A tryptophan near the C terminus marks the binding site on this target, a beta-lactamase-inhibitor-like PepSY-like domain-containing protein from Flavobacteriaceae. Around it lie a proline, a phenylalanine and a valine, along with a glutamate and an arginine of opposite charge.

Target sequence: MKRLNLILLLFLISKLSFAQSVDFDLVKYKGLNFHATKSEIIKKLGEPEKTYDPNYECGFLSTESQNGTYLTLDYGKIKFTGNEKELYVLEQVNLENDSSINIEYGSRNLTCETNLSELTEIFGDELAKHFGNELEGAIVLFRKNAEDGIRISIKNGKLIRFEYWSPC

Starting minibinder, 81 residues: MLKEIYKEILKLPPEERRKQILKALLEYGEEFPKLALEERQKNYAKWAAKDDEESIKKRKEESKIFKEAKKEYKEEKKAKQ

Every structure and outcome here is computed, and none comes from a binding experiment.

The binder meets the target through helices 3 and 4 and the loop between them. Each mutant is compared with the parent sequence, meaning the best design up to that point. Substitutions are always in the binder.

## Mutant 1: Two charged residues

What happens when R40F/D51L makes a residue in helix 3 and another in the following loop hydrophobic?

Prediction: The mutant ranks far lower than the parent sequence and is dropped. Binder R40 normally forms a salt bridge with target E147, and binder D51 forms another with target R151. Neither replacement can pair with a charge, and no reliable bound arrangement emerges. The missing bridges are a plausible cause, though this mutant cannot separate them.

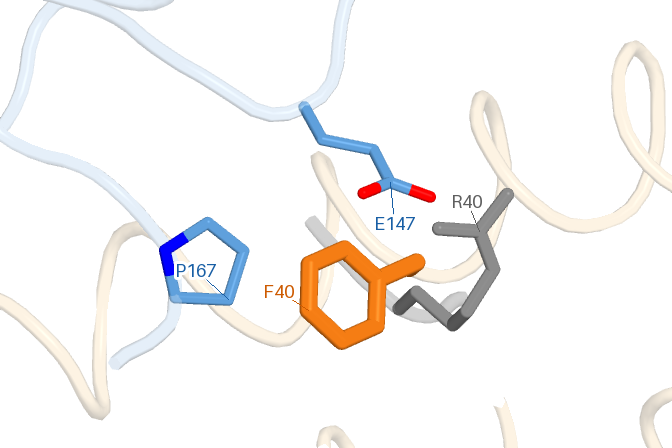
R40F beside target E147 and P167, with the old side chain gray, the new one orange and target residues blue. Here and below, any dashes link polar atoms that lie close in one sampled model; the text goes by what most predictions agree on, which may be fewer bonds.

## Mutant 2: A serine and a proline

How does the binder respond to A48S/S63P, in helices 3 and 4?

Prediction: It ranks about the same, so the parent sequence stays. Binder A48 rests against target V140 and W165, while its backbone hydrogen-bonds to target R151. Serine keeps that bond and exchanges the packing for a hydrogen bond to W165. Binder P63 retains the serine's contact with target P167 and adds C168. Elsewhere, binder L37, Y44 and A45 lose contact with target A146, E147 and F142, respectively, so gains and losses may cancel.

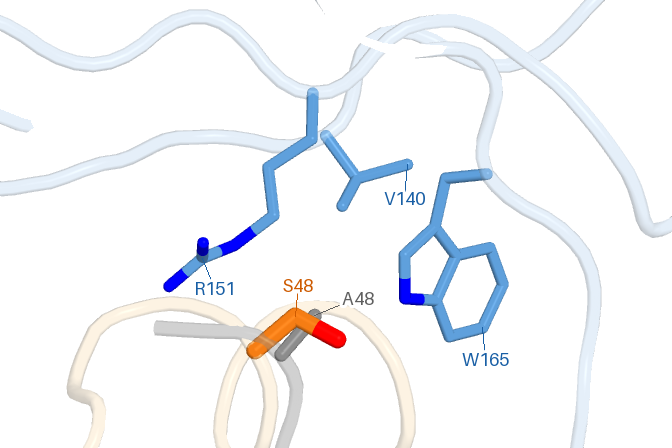
A48S with target V140, R151 and W165.

## Mutant 3: Adjacent aromatics

What do the two rings of R40Y/Q41W do in helix 3?

Prediction: This mutant is expected to be a weaker binder and is set aside. In the parent sequence, R40 pairs with target E147, while Q41 lies against target F142 and hydrogen-bonds to the backbone of A146. The mutant cannot be placed with confidence. Lost charge, added bulk or both could be responsible.

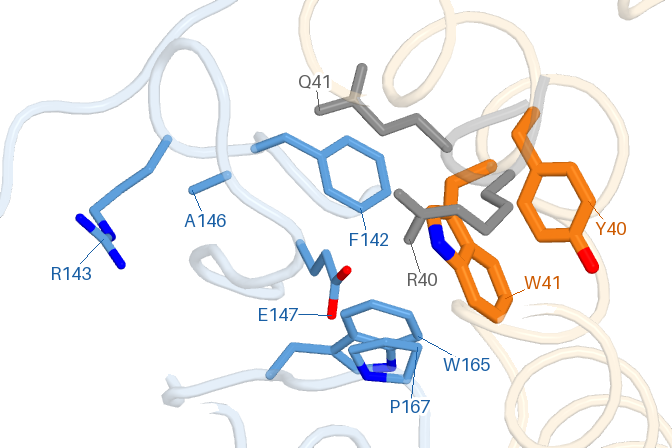
R40Y/Q41W with target F142, R143, A146, E147, W165 and P167.

## Mutant 4: An isomer and an alanine

Does L35I/S63A, again in helices 3 and 4, move the ranking?

Prediction: It scores about level with the parent sequence and is not kept. Binder position 35 makes no lasting target contact as either leucine or isoleucine. Alanine at 63 touches target P167 as serine does, which suggests that this contact needs no hydroxyl.

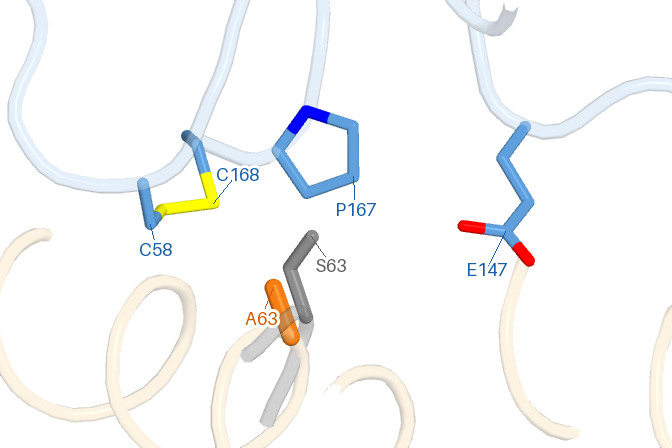
S63A with target C58, E147, P167 and C168.

## Mutant 5: Acid to amide

What follows when D51N neutralizes the loop aspartate?

Prediction: The ranking is essentially unchanged, and D51 stays. The salt bridge to target R151 dwindles to a glancing contact. Meanwhile, binder R59 gains a hydrogen bond to the backbone of target P167 and is no longer close to the like charge of R151. These changes may compensate for the lost bridge.

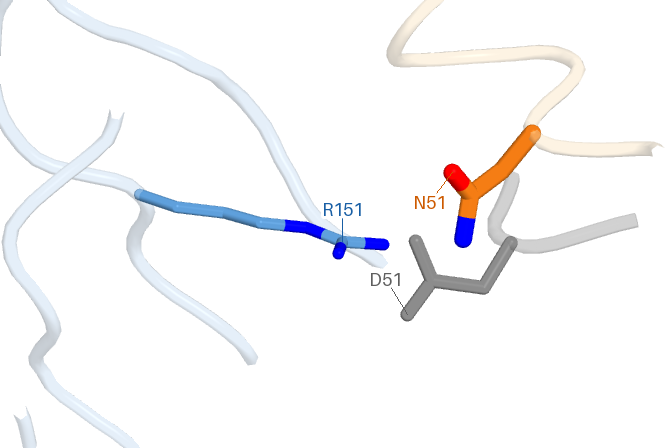
D51N beside target R151.

## Mutant 6: Tyrosine at 40

How does R40Y fare by itself?

Prediction: It scores far below the parent sequence and is discarded. No dependable complex is predicted, and here the loss belongs to position 40 alone. Tyrosine can donate a hydrogen bond but offers target E147 no positive charge, so the arginine's salt bridge probably helps anchor helix 3.

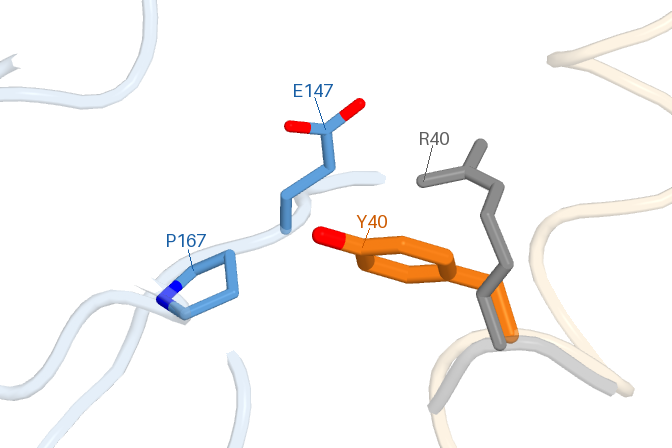
R40Y with target E147 and P167.

## Mutant 7: Two lysines

Where does L37K/R40K land, with lysines a turn apart on helix 3?

Prediction: It ranks far lower, leaving the parent sequence in place. Binder L37 ordinarily lies along target N145, A146 and E147, next to the R40 salt bridge, but the mutant has no well-defined placement. Keeping a positive charge at 40 is not enough in this pair, although we cannot tell how R40K would behave alone.

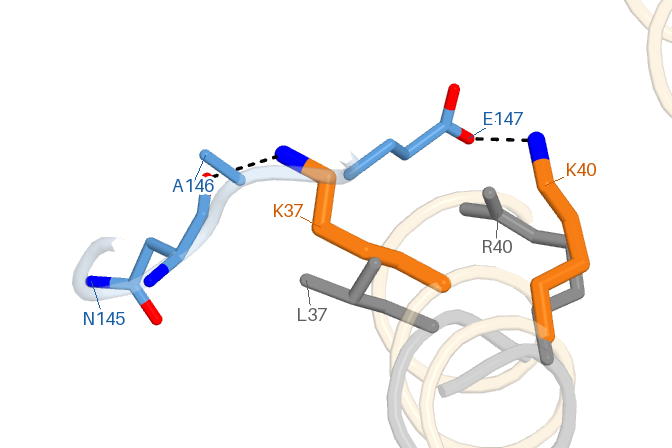
L37K/R40K with target N145, A146 and E147.

## Mutant 8: Alanine at 63

What does S63A do without a second substitution?

Prediction: The mutant ranks alongside the parent sequence, which is retained. Alanine again preserves the contact with target P167, although binder R59 stops packing against that proline. The serine hydroxyl appears to contribute little in this background.

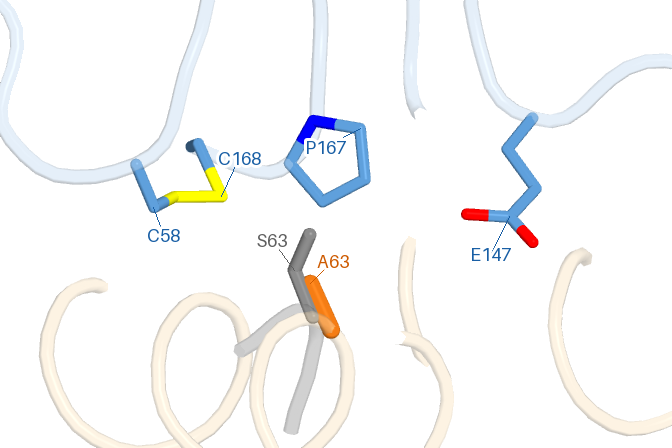
S63A among target C58, E147, P167 and C168.

## Mutant 9: A ring on each helix

How does A49F/K60Y compare with the parent sequence?

Prediction: It is expected to be a far weaker binder, and neither substitution survives. Binder A49 only grazes target H130 and A138, while binder K60 leans on target C168. With both rings present, the bound arrangement is uncertain. There may be too little room for one or both, but neither is tested alone.

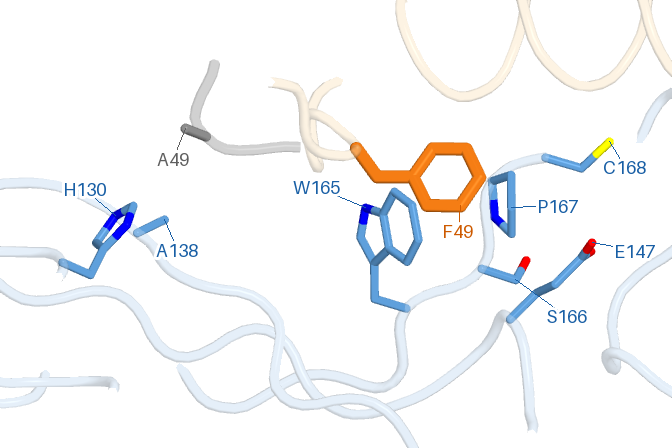
A49F, with the mutant laid onto the parent sequence's pose, near target H130, A138 and W165.

## Mutant 10: An acid in helix 3

What is the effect of the longer, charged side chain in A45E?

Prediction: It scores about the same and is not adopted. Glutamate contacts target F142 as alanine does, presumably through its methylene groups. Binder Y44 loses its own contact with F142, while binder A48 gains a backbone hydrogen bond to target W165 and binder A49 settles against target A138. Position 45 seems to allow some latitude.

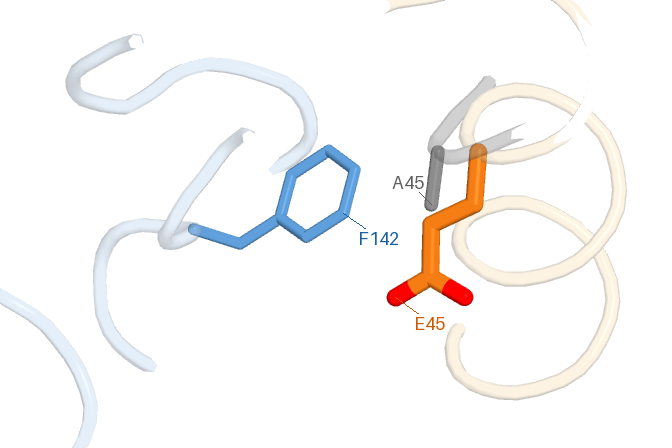
A45E beside target F142.

## Mutant 11: Tyrosine at 48

What comes of A48Y, which exchanges a methyl group for an aromatic side chain?

Prediction: The mutant ranks lower and is left behind. The alanine sits against target V140 and W165 with its backbone bonded to R151, whereas tyrosine yields no trustworthy placement. A ring might seem suited to such nonpolar neighbours, but the helix probably passes too close to fit one.

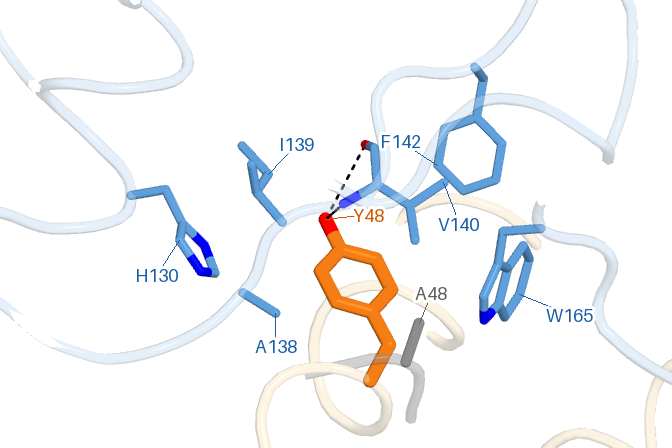
A48Y with target H130, A138, I139, V140, F142 and W165.

## Mutant 12: Lysine at 37

How does L37K behave when position 40 remains arginine?

Prediction: It scores far below the parent sequence, so leucine stays. No convincing complex replaces the one in which L37 covers target N145, A146 and E147. Although lysine could in principle pair with E147, this loop seems to prefer a compact nonpolar partner. L37K alone could therefore account for the result of mutant 7.

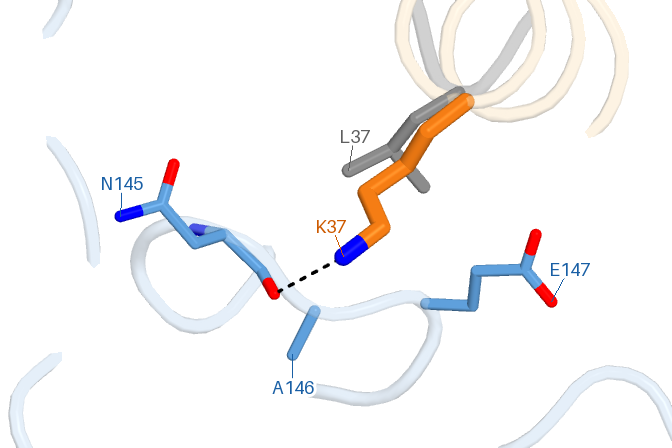
L37K with target N145, A146 and E147.

## Mutant 13: Phenylalanine at 37

And what of L37F, which keeps the position hydrophobic?

Prediction: This too is expected to be a much weaker binder and is rejected. Leucine's fit against the target loop from N145 to E147 gives way to an uncertain arrangement. Since both lysine and phenylalanine fare badly, the size and branched shape of leucine probably matter alongside its nonpolar character.

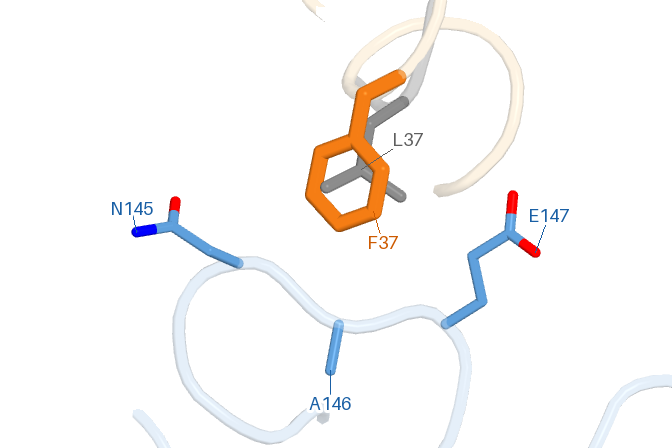
L37F with target N145, A146 and E147.

## Mutant 14: Arginine at 48

Which way does A48R, with its long and flexible side chain, take the design?

Prediction: It ranks far lower and goes no further. The binder can no longer be positioned reliably, so new contacts are unknown. Like tyrosine, arginine probably overfills the space that alanine occupies beside target V140 and W165. It may also be repelled by target R151.

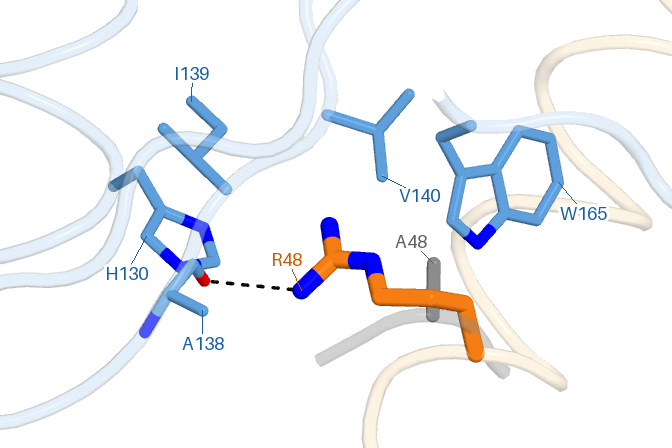
A48R with target H130, A138, I139, V140 and W165.

## Mutant 15: A hydroxyl at 49

Does A49S, late in helix 3, make a difference?

Prediction: The mutant ranks higher and becomes the parent sequence. Serine only brushes target H130 and A138, just as alanine does, so its own contacts do not explain the gain. The differences appear on helix 4, where binder S63 gains a hydrogen bond and binder K67 a salt bridge, both to target E147. A subtle shift in how the binder sits may be responsible.

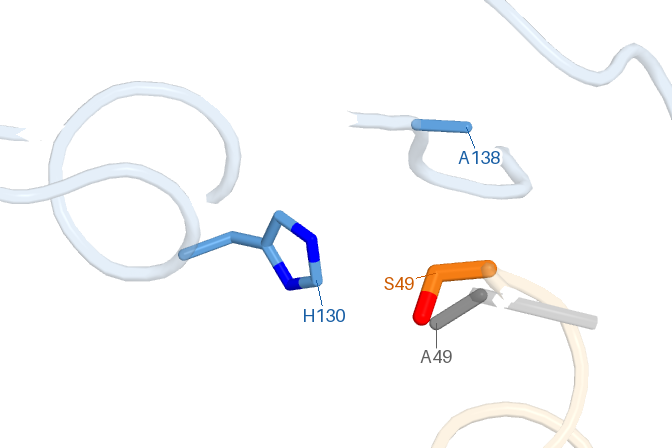
A49S with target H130 and A138.

## Mutant 16: Glycine at 48

With S49 in place, what happens when A48G removes the neighbouring side chain?

Prediction: The mutant is expected to be a stronger binder, and A48G is carried forward. Glycine gives up the packing against target V140 and W165 but keeps the backbone hydrogen bond to R151. Binder R59 is no longer near that target arginine, and binder L37 loses contact with target A146 and E147. Reduced repulsion or a closer approach of the backbone may outweigh the lost packing. A tight space would fit the whole series, with serine tolerated and tyrosine and arginine penalized.

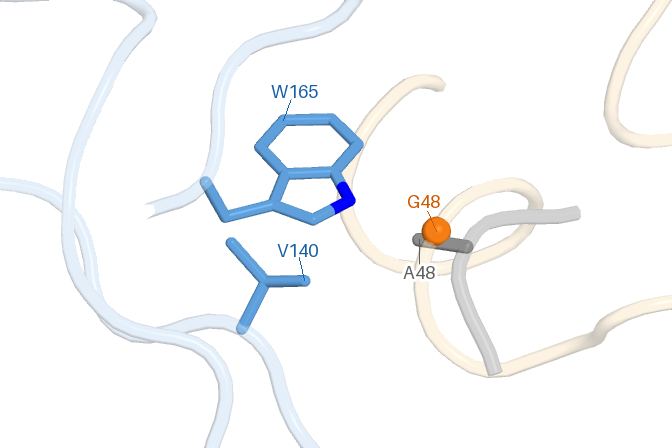
A48G with target V140 and W165.

## Mutant 17: One arginine in, one out

What results from Q41R/R59V, which adds a charge to helix 3 and takes one from helix 4?

Prediction: It scores above the parent sequence and replaces it. Binder R41 keeps the glutamine's contact with target F142 and its hydrogen bond to the A146 backbone, then adds one to the backbone of target R143. Arginine's reach and multiple donors suit such a loop. Binder V59 still lies against target W165 and P167, but lacks the former hydrogen bond to the P167 backbone.

Elsewhere, binder L37 regains target E147, and the backbone of binder S49 bonds to target R151. Because the substitutions arrive together, neither can take the credit alone.

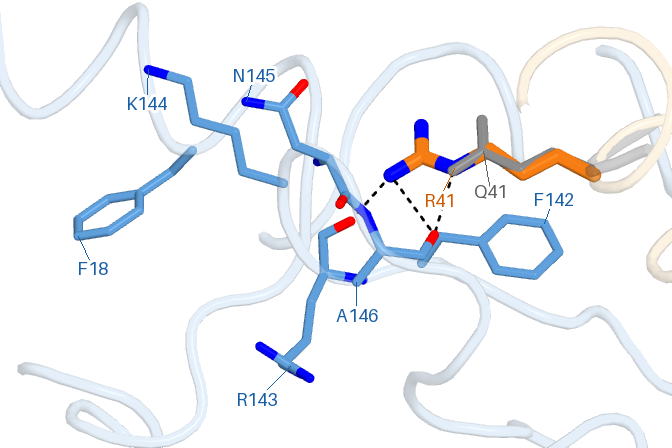
Q41R with target F142, R143, K144, N145 and A146.

## Mutant 18: Ring to amide

How does the design respond to Y44Q in helix 3?

Prediction: It ranks far lower, and the tyrosine is retained. Binder Y44 spans target F142, E147, W165 and P167, while the glutamine mutant finds no clear bound position. A narrow polar side chain probably cannot replace a broad ring among these aromatic and proline surfaces.

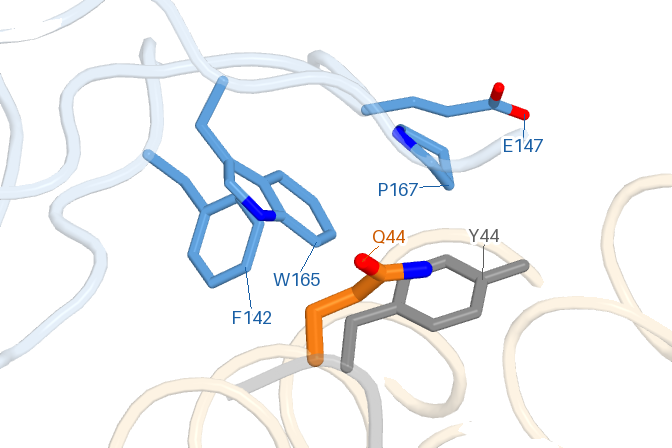
Y44Q with target F142, E147, W165 and P167.

## What the target favors

The best design is mutant 17, which carries Q41R/A48G/A49S/R59V. It ranks far higher than the starting design, and its interface is predicted with confidence.

Final sequence: MLKEIYKEILKLPPEERRKQILKALLEYGEEFPKLALEERRKNYAKWGSKDDEESIKKVKEESKIFKEAKKEYKEEKKAKQ

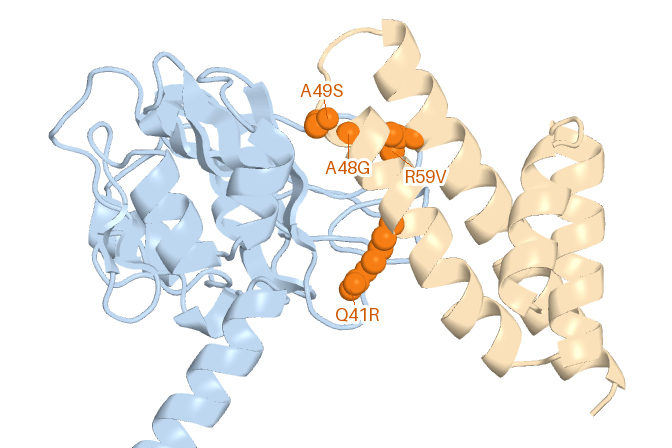
The whole final complex, with the target pale blue, the binder pale orange and side chains that differ from the start as orange spheres.

So what does this target want from a binder? The predictions favor three anchors on successive turns of helix 3. Leucine at 37 covers the target loop from N145 to E147, arginine at 40 pairs with target E147, and tyrosine at 44 lies among target F142, W165 and P167. Every mutant that alters one of them ranks lower.

Farther along that helix, the predictions favor small residues, with glycine at 48 and serine at 49 both offering their backbones to target R151. They also favor, as a pair, arginine at 41 reaching the target's loop backbone and valine at 59 against target W165 and P167. Binder positions 45, 51 and 63 appear more forgiving, at least toward the replacements tried.

The substitutions to avoid, by these predictions, are lysine or phenylalanine at 37, an uncharged ring at 40, glutamine at 44, bulky side chains at 48, and aromatics at 49 and 60 together.